# Teaching a nanobody to grip an iron-sulfur ferredoxin domain

The target is a bacterial 4Fe-4S ferredoxin iron-sulfur binding domain protein, and the binder is a nanobody.

Target: MNKKYAMAYIVDRCVDCKACMVACKAEWEVPADHFRTHIDTGISPDRSVNMRMHFLPNQCNHCDDAPCVTVCPTKASHKREDGVVYVTRSRCVGCKYCIVSCPYDARFFNHDLGVAEKCTFCLPRITEGLEPACVTTCPGNVRVFGDLNDQDSEISLLLKDAAEKHYKVWKLREDIGTRPNIYYIQK

Starting binder: QVQLQESGGGSVQPGGSLTLSCAASGYTSSIYMQGWFRQAPGKENEGVAAILVDPKKITYADSVKGRFTISRDNAKDTVYLRMNSLKPEDTAIYYCASLQPGESPRPLPLYWGQGTQVTVSS

Structure prediction before any mutation:
Amino acid sequence: MNKKYAMAYIVDRCVDCKACMVACKAEWEVPADHFRTHIDTGISPDRSVNMRMHFLPNQCNHCDDAPCVTVCPTKASHKREDGVVYVTRSRCVGCKYCIVSCPYDARFFNHDLGVAEKCTFCLPRITEGLEPACVTTCPGNVRVFGDLNDQDSEISLLLKDAAEKHYKVWKLREDIGTRPNIYYIQK
Amino acid sequence: QVQLQESGGGSVQPGGSLTLSCAASGYTSSIYMQGWFRQAPGKENEGVAAILVDPKKITYADSVKGRFTISRDNAKDTVYLRMNSLKPEDTAIYYCASLQPGESPRPLPLYWGQGTQVTVSS
């Protein structure tokens, strides 16, 4: 069975230390004015919980029905069998349609390389059995990465526990039909 | 059925202007994104300009920025590309494209027009 990589954020644990942002930039030499992951200040989802300030990590949602893949004229942007949405740089012609189509603002244009750039779930690291740099560096263990097709994976067990305990679990902009793979969890 | 109808193509001298339009019909709900691609002979498709409907976001290819303007008439689901200061390298077939939100079981569908020729020659 192919892997299905995803990420979950236990948002109650985030204290806005920005270690994840720095580790990602250092690992991938992300340009000074851009980030593959951010921490935003937000309010809990409006429908079922008390209004509280939260620090909300974000990144590419590695969508199952990704608009960035659909609009790419050369298939430089594609979805891998393991669920990672990836940009093959040699095929990218720099049209920027993927950037504007993303409802998460997860992509930017790298002017030095002439291509679109985004979070890759740290693909070179995870193919060697390591975790993404943002996961490894997080002192609060906010970020949980793993294979949703593995019932014993940490992320699978976390999502099962959250459902059993009736914690608030949500995804961003599901209304668009992207089928995102980043889960937000709040007690 | 979704249909896209381009118009406004033609021949102009360098420095001239053209406005392309693309009327979309057959939609009963919102459109997520509309835009223009072009293909010159022997080259790959190039994105020219695009507009995301809500929230509104606009992008242009670097080669046309400052010369081309994309706009949209929300009431008519019609997108326009005003092209000023045209150059011979702008010669291409221009295609309108429209992306609609996904509805199960269909992913986000991308619709294309048949294209309209723009020729800039001295």

Every structure and every binding outcome below comes from a computer prediction; none has been measured in a lab.

## K57G/L99V

In the binder's CDR2, K57 forms a salt bridge with the target's D105. In CDR3, L99 just grazes the target's P67, T70 and V71. How would K57G/L99V change the binder's engagement with the target?

It is predicted to weaken it greatly, and the model finds no reliable pose. Glycine has no side chain to answer D105's charge, and valine is smaller than leucine, so both changes probably cost something. The start remains the current lead.

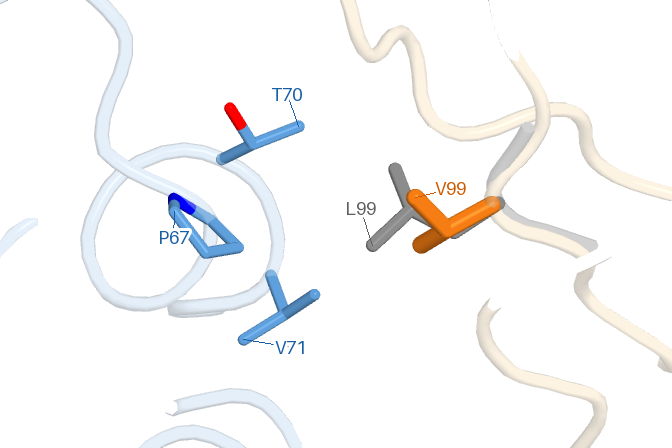
L99V near target residues P67, T70 and V71, with the old side chain gray, the new one orange and the target blue. The close-ups each come from a single predicted structure, whose polar contacts are dashed; the text counts only contacts that most of the models share.

## Y32F/T59S/L108K

Y32 (CDR1) hydrogen-bonds through its side chain to the backbone of the target's S101 and packs against S101 and I176. T59 (CDR2) rests on V100, and L108 (CDR3) on D65 and P67. I'm worried Y32F/T59S/L108K might wreck binding. Should I be?

Yes, binding is predicted to worsen, with no dependable pose. Phenylalanine lacks the hydroxyl that tyrosine uses for its hydrogen bond, a likely part of the loss, though three mutations share the blame. The start stays in front.

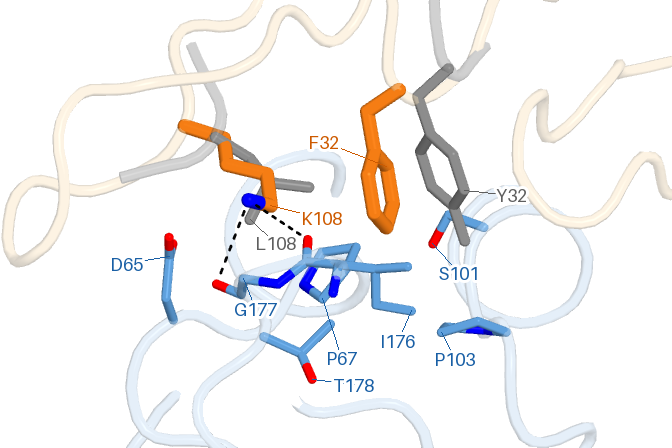
Y32F and L108K beside target residues including D65, P67, S101 and I176.

## M33L/L52I

M33 (CDR1) packs against the target's Y97, V100 and S101, while L52 (CDR2) only brushes V100. If you tried M33L/L52I in the binder, what outcome for binding would you anticipate?

A decline is predicted, again without a trustworthy pose. Both swaps keep the side chains greasy, so polarity can't be the problem. Shape might be, but the contacts don't settle it. Neither mutation is kept.

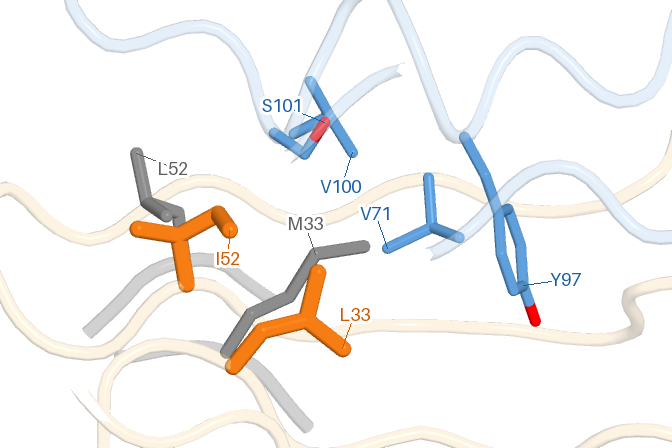
M33L and L52I beside target residues V71, Y97, V100 and S101.

## G102Y/L110F

Both positions are in CDR3. G102 shares a backbone-to-backbone hydrogen bond with the target's I176, and L110 packs against T70. Would the G102Y/L110F variant outcompete the current lead for the target?

No, the prediction is that it would lose, and its pose is uncertain. Both new side chains are larger, and the bulk of tyrosine where glycine had none may crowd the contact with I176. The start still leads.

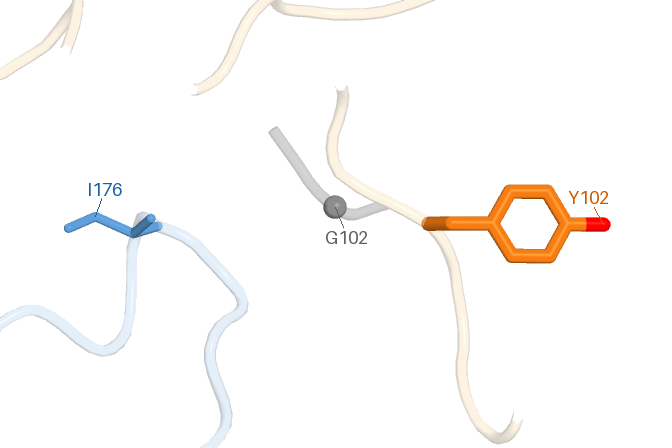
G102Y beside target residue I176.

## M33L/P101I

M33L returns with a different partner. M33 still touches the target's Y97, V100 and S101; P101, in CDR3, merely skims I176. How would M33L/P101I change the binder's engagement with the target?

It is predicted to strengthen it by a large margin, so this becomes the current lead. L33 now packs only on S101, but I101 sits firmly on I176, and L108 shifts from D65 towards I176. Greasy I101 meeting greasy I176 is a plausible reason, though the pair was tested together.

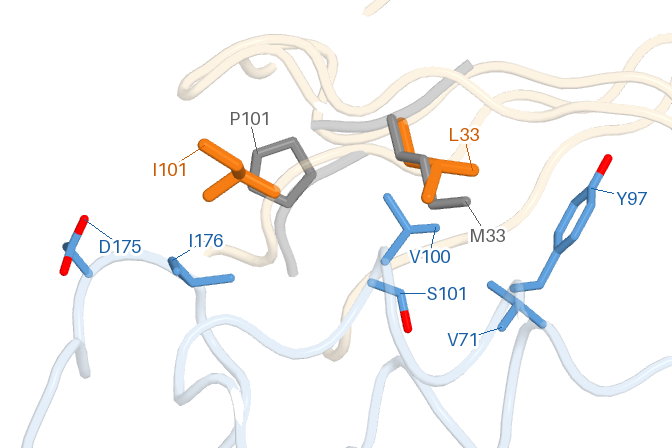
M33L and P101I beside target residues including Y97, V100, S101 and I176.

## K57R/L108F

In the current lead, K57 packs on the target's V100 and keeps its salt bridge with D105, while L108 packs on I176, G177 and T178. I'm worried K57R/L108F might wreck binding. Should I be?

Yes, binding is predicted to worsen. R57 hydrogen-bonds to the backbone of V100 and C102 but no longer pairs with D105. F108 reaches D65 and P67, yet I101 loses its packing on I176. Those losses may outweigh the gains. The lead is unchanged.

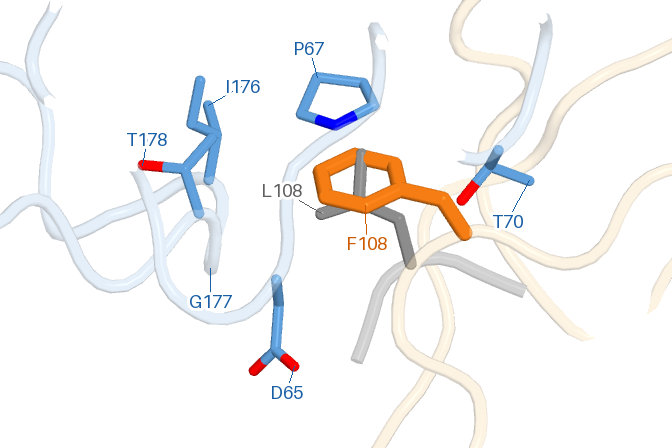
L108F beside target residues including D65, P67, I176 and T178.

## K57R/I101R

K57 again starts with V100 and the D105 salt bridge, and I101 with its packing on the target's I176. If you tried K57R/I101R in the binder, what outcome for binding would you anticipate?

A decline is predicted. This time R57 keeps the D105 salt bridge. R101 gains one with D175, but it gives up I176 and sits near the target's R173, whose like charge may offset the benefit. The current lead holds.

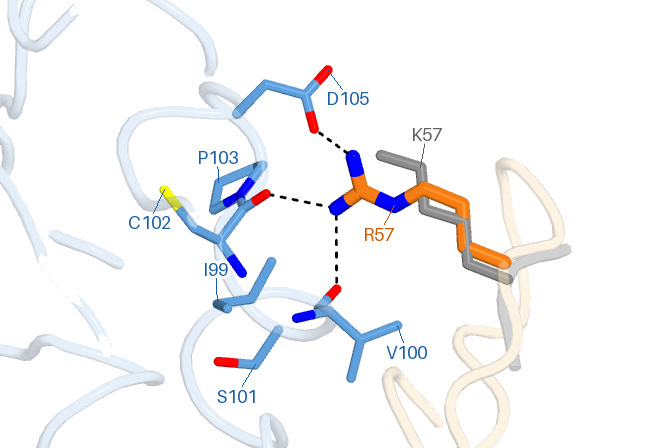
K57R beside target residues including V100, C102 and D105.

## L33I/L52W/I58V

L33 packs on the target's S101; L52 and I58, both in CDR2, scarcely reach V100. Would the L33I/L52W/I58V variant outcompete the current lead for the target?

No, it is predicted to lose. W52 gathers contacts with S101, C102, P103 and I176, and I33 moves to P67, but the whole binder adopts a different pose. The large tryptophan may force that shift, so extra local contact doesn't mean better predicted binding. All three mutations are dropped.

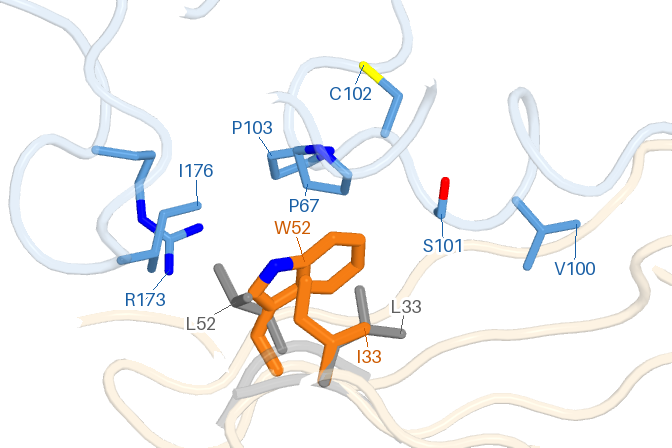
L33I and L52W beside target residues including P67, S101, P103 and I176.

## L52Y/L99H/G102F

L52 lies lightly near the target's V100, L99 near P67, T70 and V71, and G102 holds its backbone hydrogen bond with I176. How would L52Y/L99H/G102F change the binder's engagement with the target?

It is predicted to weaken it severely, with no credible pose. Histidine is more polar than leucine, a poor match for P67 and V71, and G102F adds bulk where glycine had none. Which mutation hurts most is unknown. The lead stands.

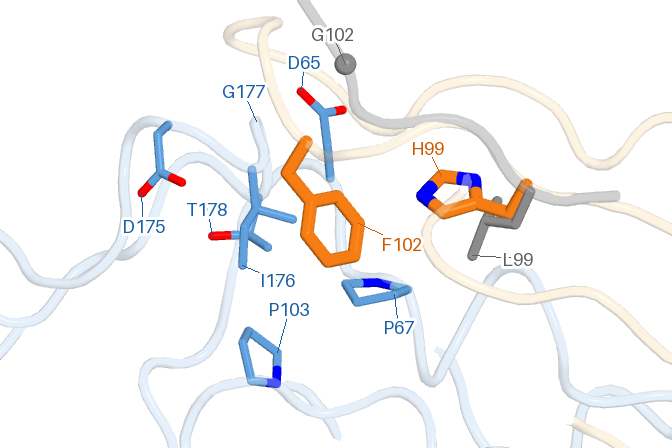
L99H and G102F beside target residues including P67, P103, I176 and T178.

## Y32R/I101N

Y32 contacts the target's S101 and I176, and I101 also packs on I176. I'm worried Y32R/I101N might wreck binding. Should I be?

Yes, a steep drop is predicted, and the pose falls apart. Both mutations replace side chains resting on greasy I176 with more polar ones, which probably removes favorable packing. The current lead is kept.

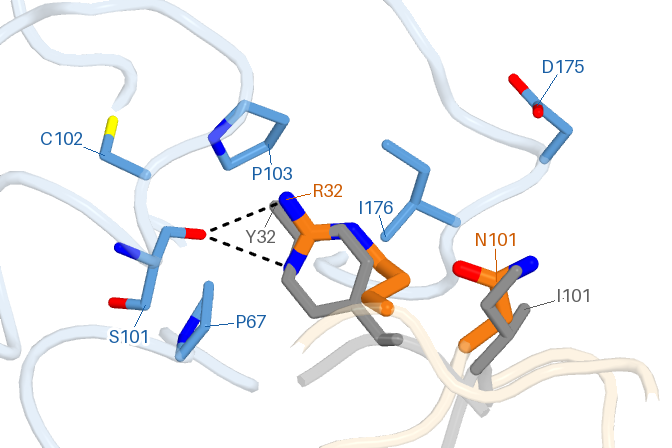
Y32R and I101N beside target residues including P67, S101, D175 and I176.

## L52Q/L108F/L110K

L52 is a marginal neighbor of the target's V100, L108 packs on I176, G177 and T178, and L110 packs on T70. If you tried L52Q/L108F/L110K in the binder, what outcome for binding would you anticipate?

A large decline is predicted, without a believable pose. L52Q and L110K swap greasy side chains for polar or charged ones, a likely handicap, but the three effects can't be separated. Nothing is carried forward.

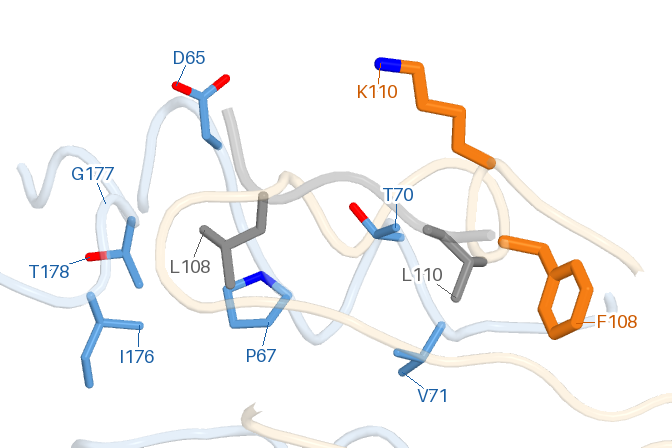
L108F and L110K beside target residues including D65, P67, T70 and V71.

## L108F/P109Q

L108F appears once more, now beside P109Q, where P109 has no steady contact with the target. Would the L108F/P109Q variant outcompete the current lead?

Yes, the prediction says it would, and it takes over as the current lead. F108 packs on the target's D65, P67, T70, I176 and T178, and its backbone hydrogen-bonds to D65. Q109 only grazes T70. The wide aromatic ring probably covers more surface, although G102 loses its hydrogen bond with I176.

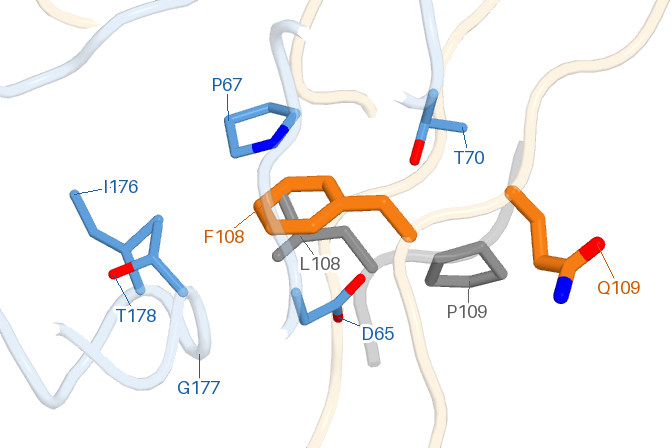
L108F and P109Q beside target residues including D65, P67, T70 and I176.

## L33R/F108S

L33 packs on the target's S101, and F108 spans D65, P67, T70, I176 and T178. How would L33R/F108S change the binder's engagement with the target?

It is predicted to weaken it drastically, with no stable pose. Serine is too small to replace phenylalanine's broad contact, and L33R adds charge where a greasy residue sat. Either could be responsible. The lead survives.

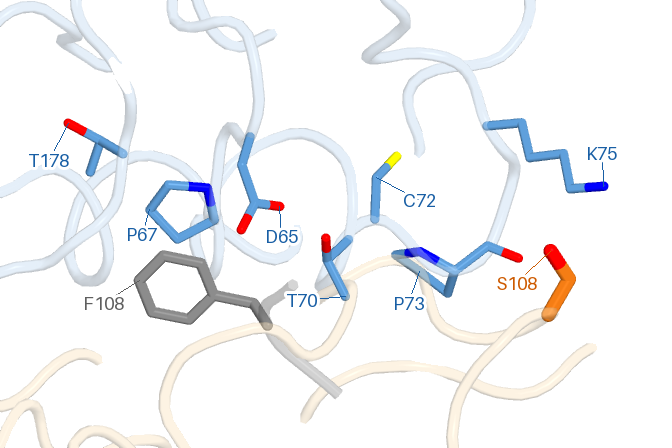
F108S beside target residues including D65, P67, T70 and T178.

## I101R/R106P/P107N

All three positions are in CDR3. I101 packs on the target's I176, while R106 and P107 just reach D65. I'm worried I101R/R106P/P107N might wreck binding. Should I be?

No, it is predicted to improve binding, and it becomes the current lead. R101 still packs on I176. The N107 side chain hydrogen-bonds to D65 and to the backbone of G177, polar contacts that proline's side chain can't make. That likely helps, but the three mutations arrive together.

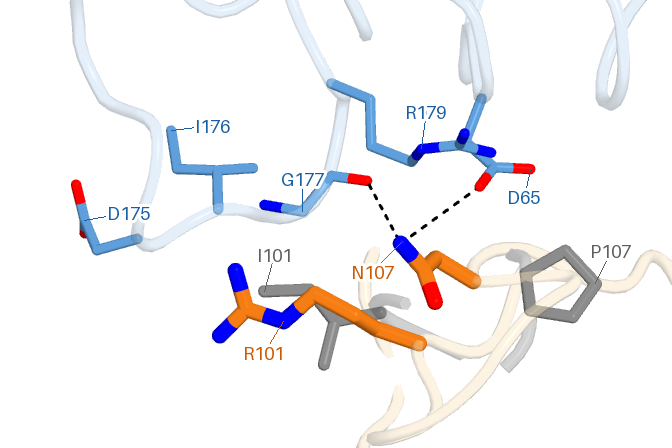
I101R and P107N beside target residues including D65, D175, I176 and G177.

## P105L/F108K

P105 sits at the edge of the target's D65, and F108 now packs on P67, T70 and T178. If you tried P105L/F108K in the binder, what outcome for binding would you anticipate?

A sharp decline is predicted. K108 does form a salt bridge with D65, but its packing on P67, T70 and T178 is gone, and N107 loses its hydrogen bond to D65. One new charge pair seems not to repay that. The lead is untouched.

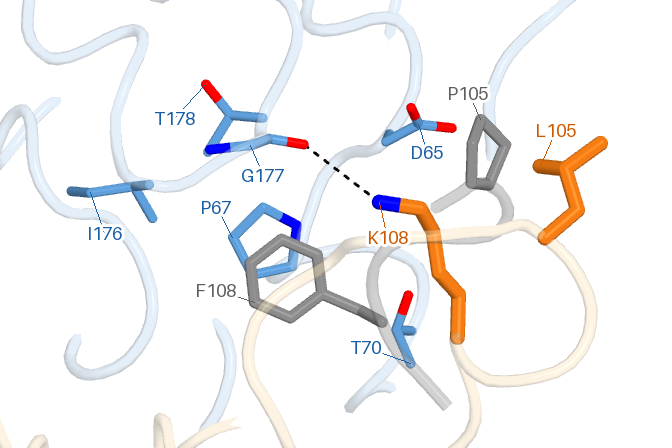
P105L and F108K beside target residues including D65, P67, T70 and G177.

## L33K/N107G

L33 packs on the target's S101, and N107 hydrogen-bonds to D65 and to the backbone of G177. Would the L33K/N107G variant outcompete the current lead?

No, it is predicted to lose badly, with no convincing pose. Glycine has no side chain to make N107's hydrogen bonds, and L33K places a charge where leucine packed. Both may contribute. The lead remains.

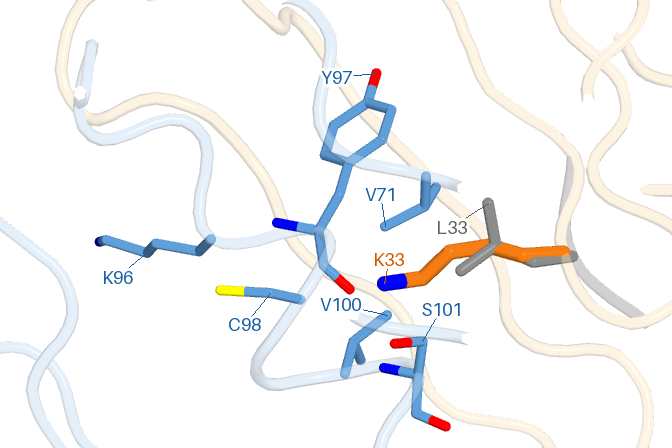
L33K beside target residues including Y97, V100 and S101.

## I58Y/F108L

I58 touches the target's V100 only lightly, and F108 packs on P67, T70 and T178. How would I58Y/F108L change the binder's engagement with the target?

It is predicted to weaken it greatly. Y58 gains nothing beyond the same light touch. L108 keeps P67 but loses T70 and T178, and N107 drops its hydrogen bonds to D65 and G177. Leucine's smaller, non-aromatic side chain may support this corner less well. The design from I101R/R106P/P107N stays in front.

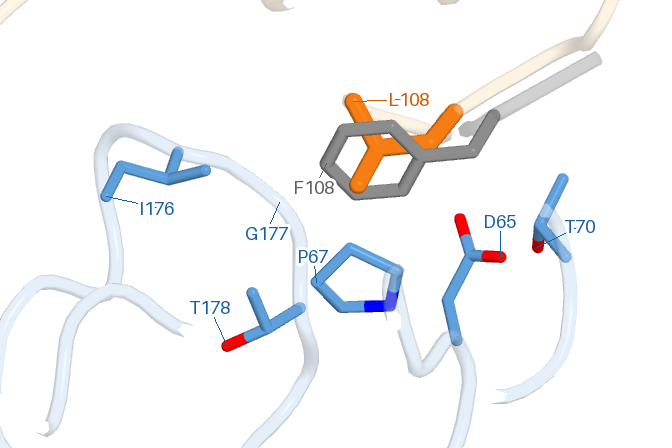
F108L beside target residues including D65, P67, T70 and T178.

## What this target wants from a binder

The best design overall carries M33L, P101R, R106P, P107N, L108F and P109Q, and is predicted to bind far better than the start.

Final binder: QVQLQESGGGSVQPGGSLTLSCAASGYTSSIYLQGWFRQAPGKENEGVAAILVDPKKITYADSVKGRFTISRDNAKDTVYLRMNSLKPEDTAIYYCASLQRGESPPNFQLYWGQGTQVTVSS

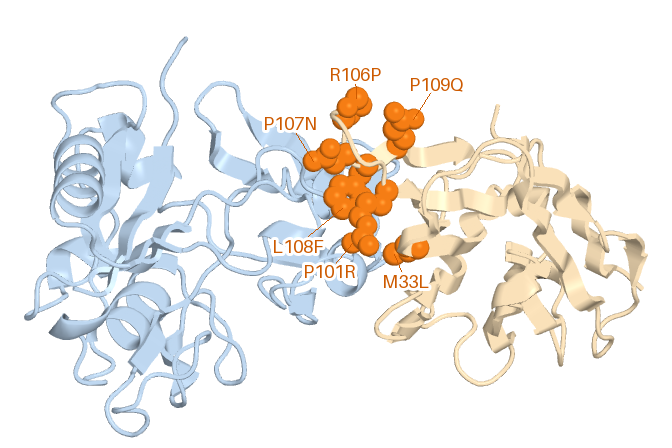
The whole complex, target pale blue and binder pale orange, with side chains that differ from the start as orange spheres.

The predictions favor a CDR3 that is both greasy and polar, each in its place. Position 108 favors phenylalanine against the target's P67, T70 and T178, though L108F succeeds only in one of its three combinations; lysine, serine and a return to leucine all appear in losing rounds. Position 107 favors asparagine, which can reach D65 and G177. Position 101 needs contact with I176: isoleucine and arginine each appear in a winning round, but arginine also appears in a losing one.

Elsewhere, keep Y32 for S101 and I176, and K57 for D105. K57R loses twice, each time beside a mutation that later features in a winning round, which casts some doubt on arginine there. At position 33, leucine is favored, while arginine and lysine sit in heavy losses. Avoid bulk at G102, polar swaps at L99 and L110, and changes at L52, where four different replacements all sit in losing rounds. Because every round combines mutations, these are leanings rather than proven rules.